Biochemist: The target is the preprotein translocase subunit SecB from Thermoanaerobacteraceae.

Target sequence: MSKKKKESIIEKIENNEIILNKVAGEIVSNTILENDDDIKPVEEFEYEILHVDDNYAEIKLISQIGFEPKTIFNIEIELIGKFNFKQTITIKKIEENIIDILNFMADKMSFIVSFITNEMLKQPYVLPPIVKLKNNKN

Starting binder: DEDPDETEEQRRRRRRLYRQHMKNVRRVVFNFVLDNVNLSSSDVAEFKAEYAEVEAEAAAGNEEADKDFFRIIARMRRRGQ

Structural biologist: All structures and binding effects here are computed estimates that await experimental confirmation.

Biochemist: In the binder's third helix, R77 hydrogen-bonds to the target backbone at I32, N35 and D37. What's the verdict on R77H?

Structural biologist: Unfavourable, with weaker predicted binding. Histidine only rests against target I32, and the binder shifts. It is probably too short to replace arginine's hydrogen bonds.

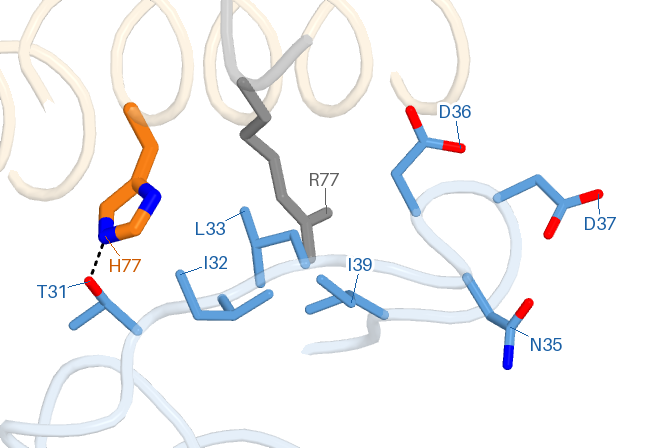
R77H near target I32, N35 and D37, with the old side chain gray, the new one orange and target residues blue. The close-ups each come from a single predicted structure, whose polar contacts are dashed; the text follows the consensus of the predictions, so the two can differ.

Biochemist: Next door, R78 forms a salt bridge with target D36. Tell me whether R78S leaves binding better or worse than the baseline, our best design so far.

Structural biologist: Neither; predicted binding is about equal, so R78 stays. Serine makes no lasting contact, suggesting the bridge contributes little.

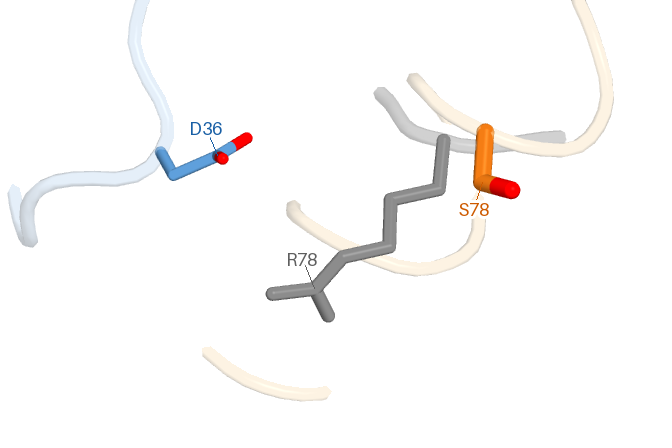
R78S beside target D36.

Biochemist: In the first helix, V28 touches target Y125, and V29 meets target I39, F67 and I72. In the third, F70 lies against target D38 and I39. Is the V28M, V29M, F70L candidate tighter or looser?

Structural biologist: Looser, as modelled. M28 reaches further, adding target I72, F73, L121 and Q123, but M29 loses F67 and L70 only grazes the surface. Those losses may outweigh the gain.

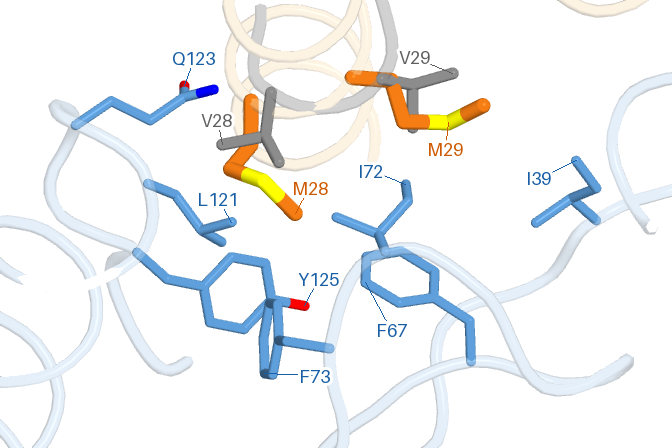
V28M and V29M among target I39, F67, I72 and Y125.

Biochemist: R27, in the first helix, hydrogen-bonds to the backbone of target P124. Does R27S sacrifice binding strength?

Structural biologist: No, predicted strength improves, and this becomes the baseline. Serine hydrogen-bonds to target Q123 instead. A short polar group may cost less to hold in place than a flexible arginine.

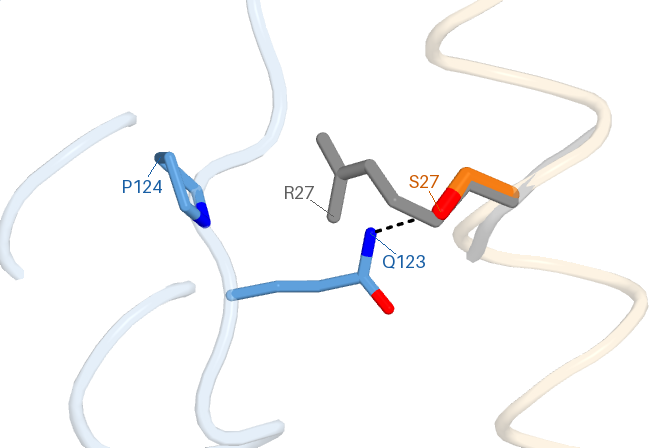
R27S beside target Q123 and P124.

Biochemist: Back to R77 and its bonds to the target backbone. What's the verdict on R77F?

Structural biologist: Neutral. Computed binding is essentially unchanged, so it isn't adopted. The ring lies against target T31 and L33, and this nonpolar contact may offset the lost hydrogen bonds.

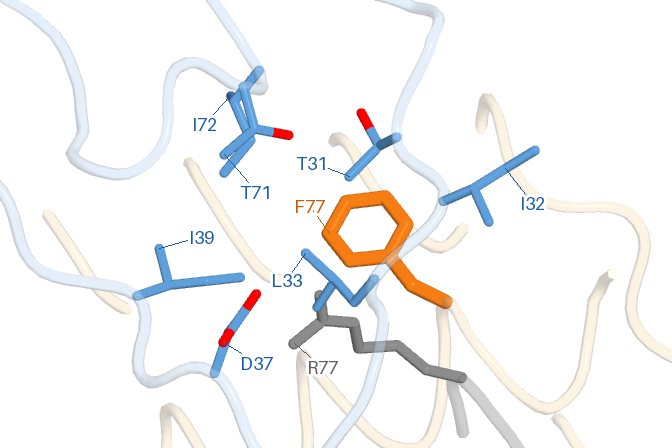
R77F near target T31 and L33.

Biochemist: In the first helix, L17 grazes target P129, while F32 nestles among target I27, S29, I32, I72 and L121. Terminal Q81 brushes target L33. Do L17F, F32W and Q81D together bind better or worse?

Structural biologist: Neither, by prediction, and the baseline stands. F17 meets target P129 and I130, D81 has no stable partner, and W32 keeps most of phenylalanine's contacts. That patch seems to accommodate a larger ring.

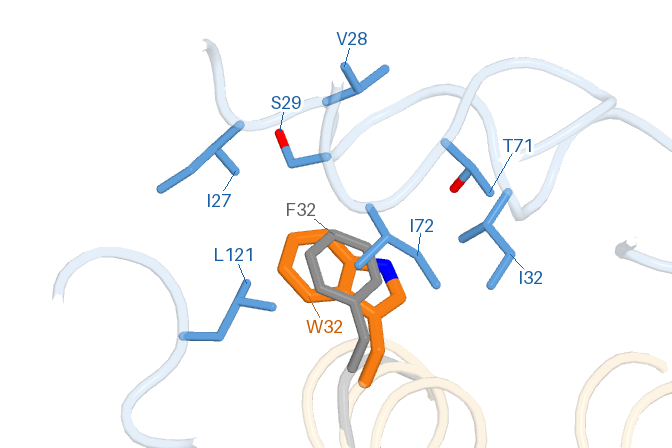
F32W among target I27, V28, S29, I72 and L121.

Biochemist: D5, in the opening loop, has no regular target partner. V28 touches target Q123 and Y125, and nearby N31 hydrogen-bonds to that Q123. Is the D5H, V28L, N31V candidate tighter or looser?

Structural biologist: Far looser in the prediction. H5 remains unengaged, L28 adds target F73, and V31 touches Q123 but cannot hydrogen-bond through its side chain. The binder moves, and its H21 and N24 lose their bonds to the target backbone. That polar loss could explain it, though no single replacement can be blamed.

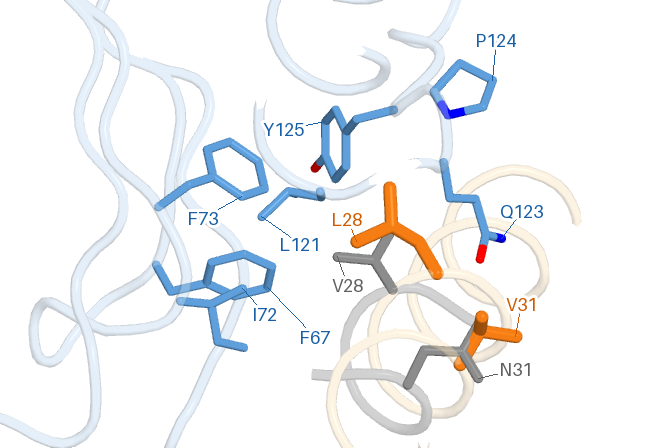
V28L and N31V near target F73, Q123 and Y125.

Biochemist: Does N31D alone, at that bond to target Q123, sacrifice strength?

Structural biologist: No, predicted strength is about preserved, and N31 stays. Aspartate keeps the bond, so a similarly sized hydrogen-bond acceptor apparently suffices.

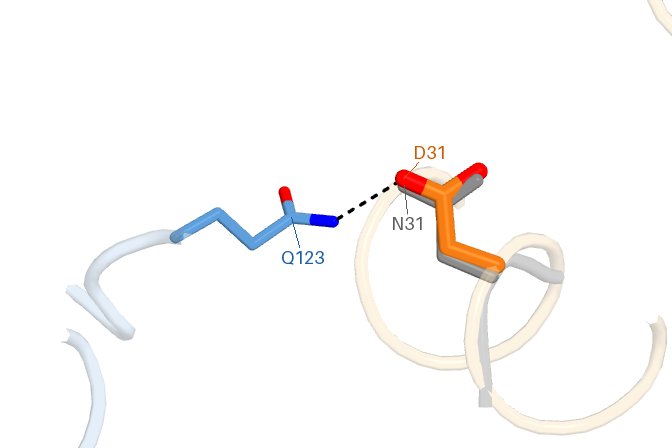
N31D beside target Q123.

Biochemist: R77 still holds the target backbone at I32, N35 and D37. What's the verdict on R77A?

Structural biologist: Unfavourable; binding is expected to weaken. Alanine touches only target I32, apparently offering neither arginine's hydrogen bonds nor phenylalanine's broad surface.

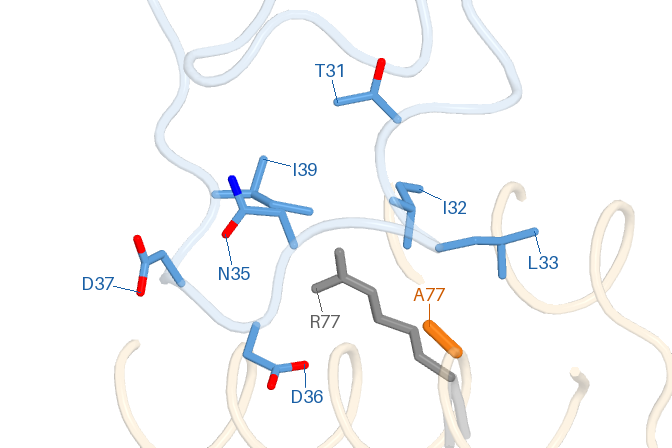
R77A near target I32, N35 and D37.

Biochemist: F32 occupies its largely nonpolar patch, loop residue V37 touches target L33, and F70 meets target D38 and I39. Tell me whether F32Y, V37I and F70L leave binding better or worse.

Structural biologist: Neither; the estimate is about level, and none is kept. Y32 retains only target I32 and I72, binder I37 adds target I32, and L70 keeps D38. Gains and losses may cancel.

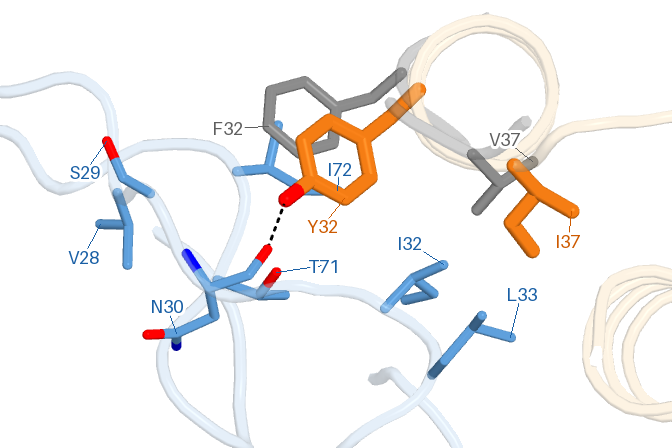
F32Y and V37I near target I32, L33 and I72.

Biochemist: With F32M alone, in that patch between target I27, I72 and L121, is the binder tighter or looser?

Structural biologist: Much looser, as computed. Methionine holds only target I72, and the binder repositions. Since candidates with tryptophan or tyrosine hold up, the patch probably needs a broad, rigid ring.

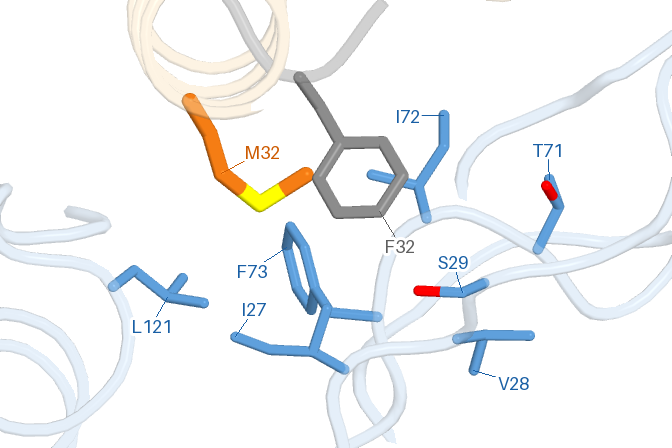
F32M near target I27, I72 and L121.

Biochemist: H21, in the first helix, touches target Y125 and P128 and hydrogen-bonds to the V126 backbone. F32 and F70 sit as before. Do H21L, F32L and F70W sacrifice strength?

Structural biologist: Yes, severely, by prediction. The binder has no reliable placement, so new contacts can't be read. Losing histidine's hydrogen bond or the ring at 32 are plausible causes, but neither is isolated.

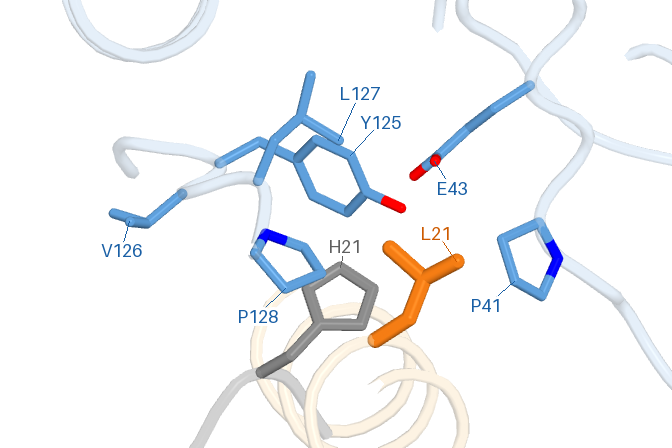
H21L near target Y125, V126 and P128.

Biochemist: N36, ending the first helix, just brushes target S29 and I32. What's the verdict on N36W?

Structural biologist: Unfavourable, with weaker modelled binding. Tryptophan reaches target I27 and S29, but the binder shifts and its R77 loses the bond to target D37. The added bulk may displace existing contacts.

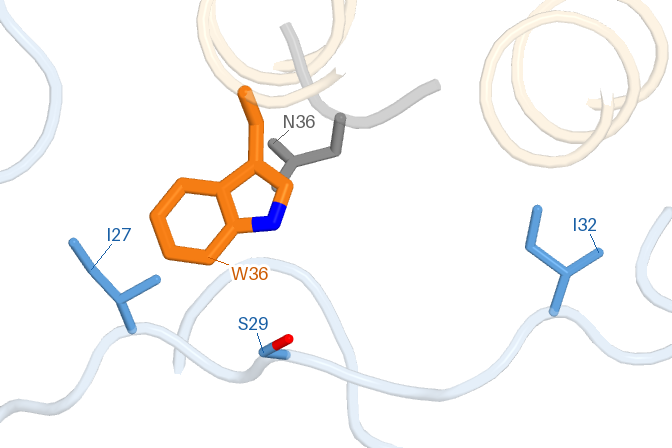
N36W near target I27, S29 and I32.

Biochemist: L17 skims target P129, V29 meets target I39, F67 and I72, and R77 bonds to the target backbone. Do L17I, V29A and R77F leave binding better or worse?

Structural biologist: Better, in the prediction, and all three enter the baseline. I17 rests on target P128, A29 only grazes F67 and I72, and F77 spreads across target T31, L33, I39 and T71. Binder V25 gains target F67, and F70 gains P41. R77F alone is neutral, so its companions seem to matter; perhaps the small alanine lets the rings settle.

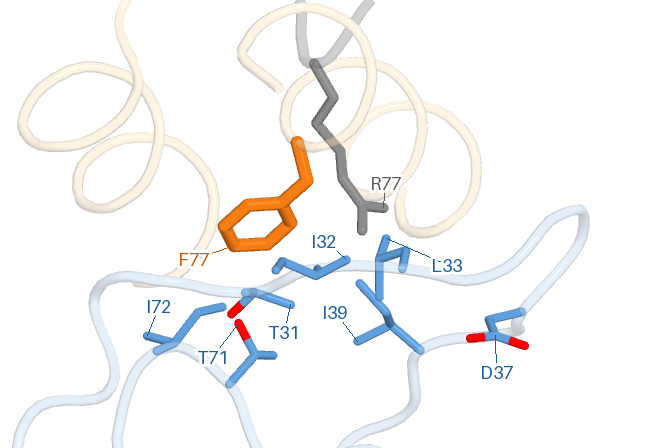
R77F among target T31, L33, I39 and T71.

Biochemist: Now I17 touches target P128, H21 hydrogen-bonds to target E43 and the V126 backbone, and F77 covers its patch. Is the I17F, H21I, F77L candidate tighter or looser?

Structural biologist: Predicted to be far looser, with no trustworthy bound arrangement. An earlier candidate tolerates F17, so suspicion falls on losing histidine's polar ring, the ring at 77, or both.

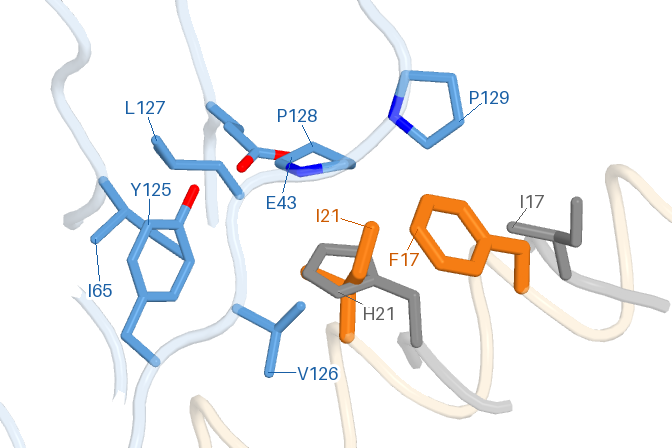
H21I and I17F near target E43, V126 and P128.

Biochemist: S27 bonds to target Q123, V28 touches target Q123 and Y125, and F77 spans target T31, L33, I39 and T71. Do S27R, V28I and F77L sacrifice strength?

Structural biologist: Yes, computed strength falls. Binder R27 and I28 keep those partners, but L77 retains only L33, and binder N24 loses its bonds to the target backbone. Either loss could contribute.

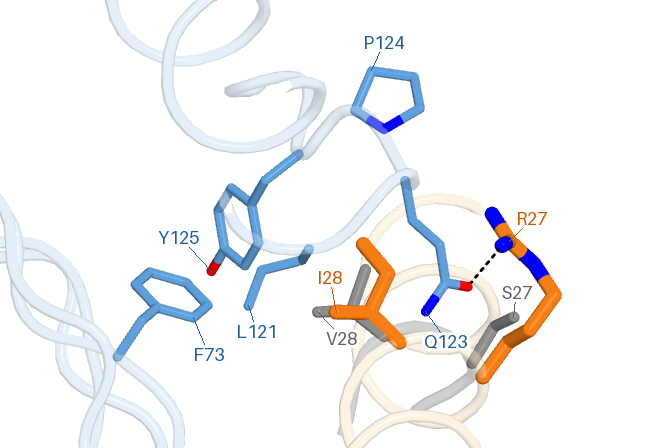
V28I and S27R beside target Q123 and Y125.

Biochemist: N24, in the first helix, bonds to the target backbone at P124 and V126. F70 contacts target I39, P41 and F67, with F77 along the same helix. What's the verdict on N24R, F70V and F77S?

Structural biologist: Very unfavourable for predicted binding, and the placement is too uncertain to describe. Removing both rings along with asparagine's compact amide probably takes away too much support.

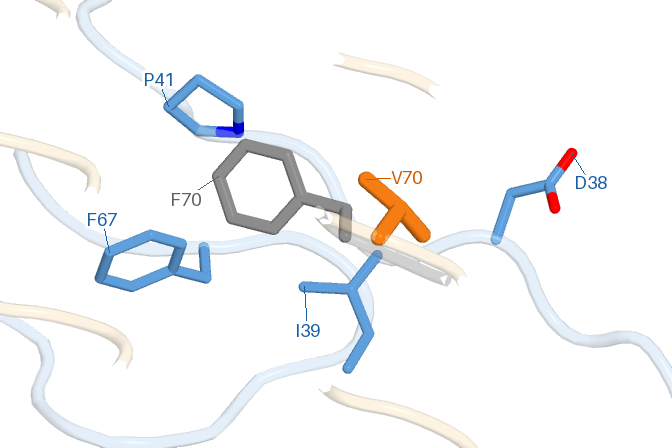
F70V, overlaid on the baseline's pose, near target I39, P41 and F67.

Biochemist: R71, in the third helix, makes no lasting target contact. Does R71K leave binding better or worse?

Structural biologist: Neither; expected binding is about equal, so R71 stays. Lysine keeps the charge and is likewise unengaged.

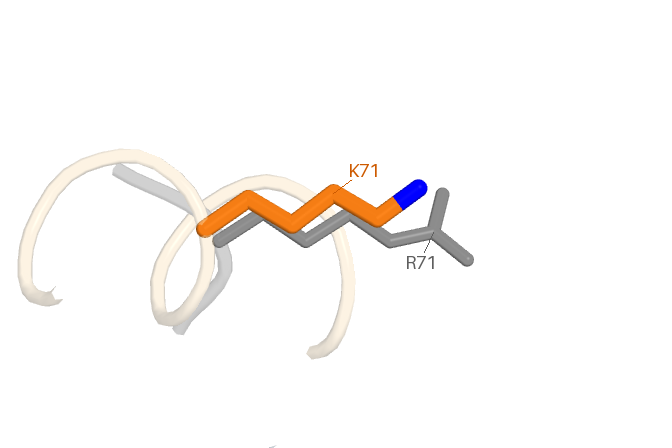
R71K, with no target residue close enough to draw.

Biochemist: And F70M, where the ring meets target I39, P41 and F67: tighter or looser?

Structural biologist: Looser, as modelled. Methionine keeps only I39, and binder Q81 loses its bond to the target T31 backbone. A flexible chain seems to cover this surface less well than a ring.

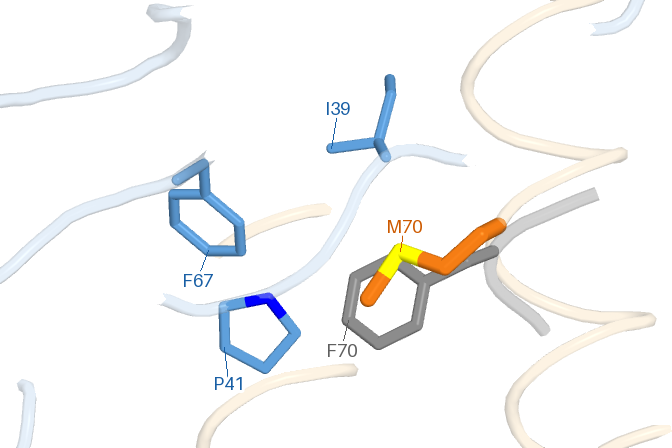
F70M near target I39, P41 and F67.

Biochemist: Which design comes out best?

Structural biologist: The one carrying L17I, R27S, V29A and R77F. It is predicted to bind far better than the start, with a confidently modelled interface.

Final binder: DEDPDETEEQRRRRRRIYRQHMKNVRSVAFNFVLDNVNLSSSDVAEFKAEYAEVEAEAAAGNEEADKDFFRIIARMFRRGQ

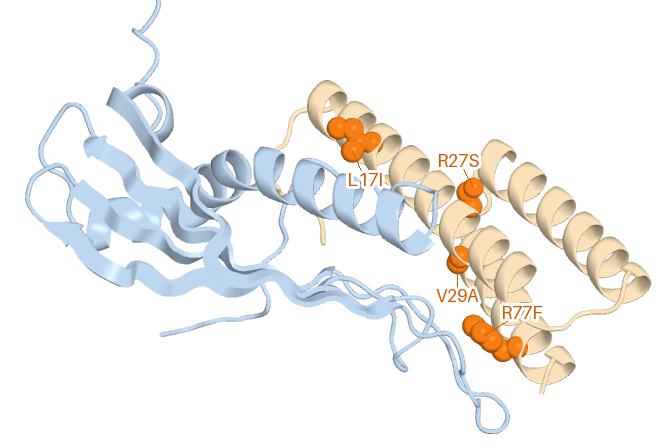
The final complex, with the target pale blue, the binder pale orange and side chains that differ from the start as orange spheres.

Biochemist: So what does this target want from a binder?

Structural biologist: The predictions favor short polar side chains along the target's Q123 to V126 stretch: binder N24 for the backbone, with serine at 27 and asparagine or aspartate at 31 for Q123. H21 bonds to V126 and target E43, though it and N24 are only replaced in combinations.

They also favor aromatic rings on nonpolar patches: binder F32 against target I27, I72 and L121, F70 against I39, P41 and F67, and F77 against T31, L33, I39 and T71. F77 improves on arginine only in the company of binder I17 and A29, while compact valines at 25 and 28 sit against target Y125.

They disfavor methionine at binder positions 32 and 70, histidine or alanine at 77, and tryptophan at 36. Extra contacts appear to be a poor bargain when they unseat the binder's existing hydrogen bonds.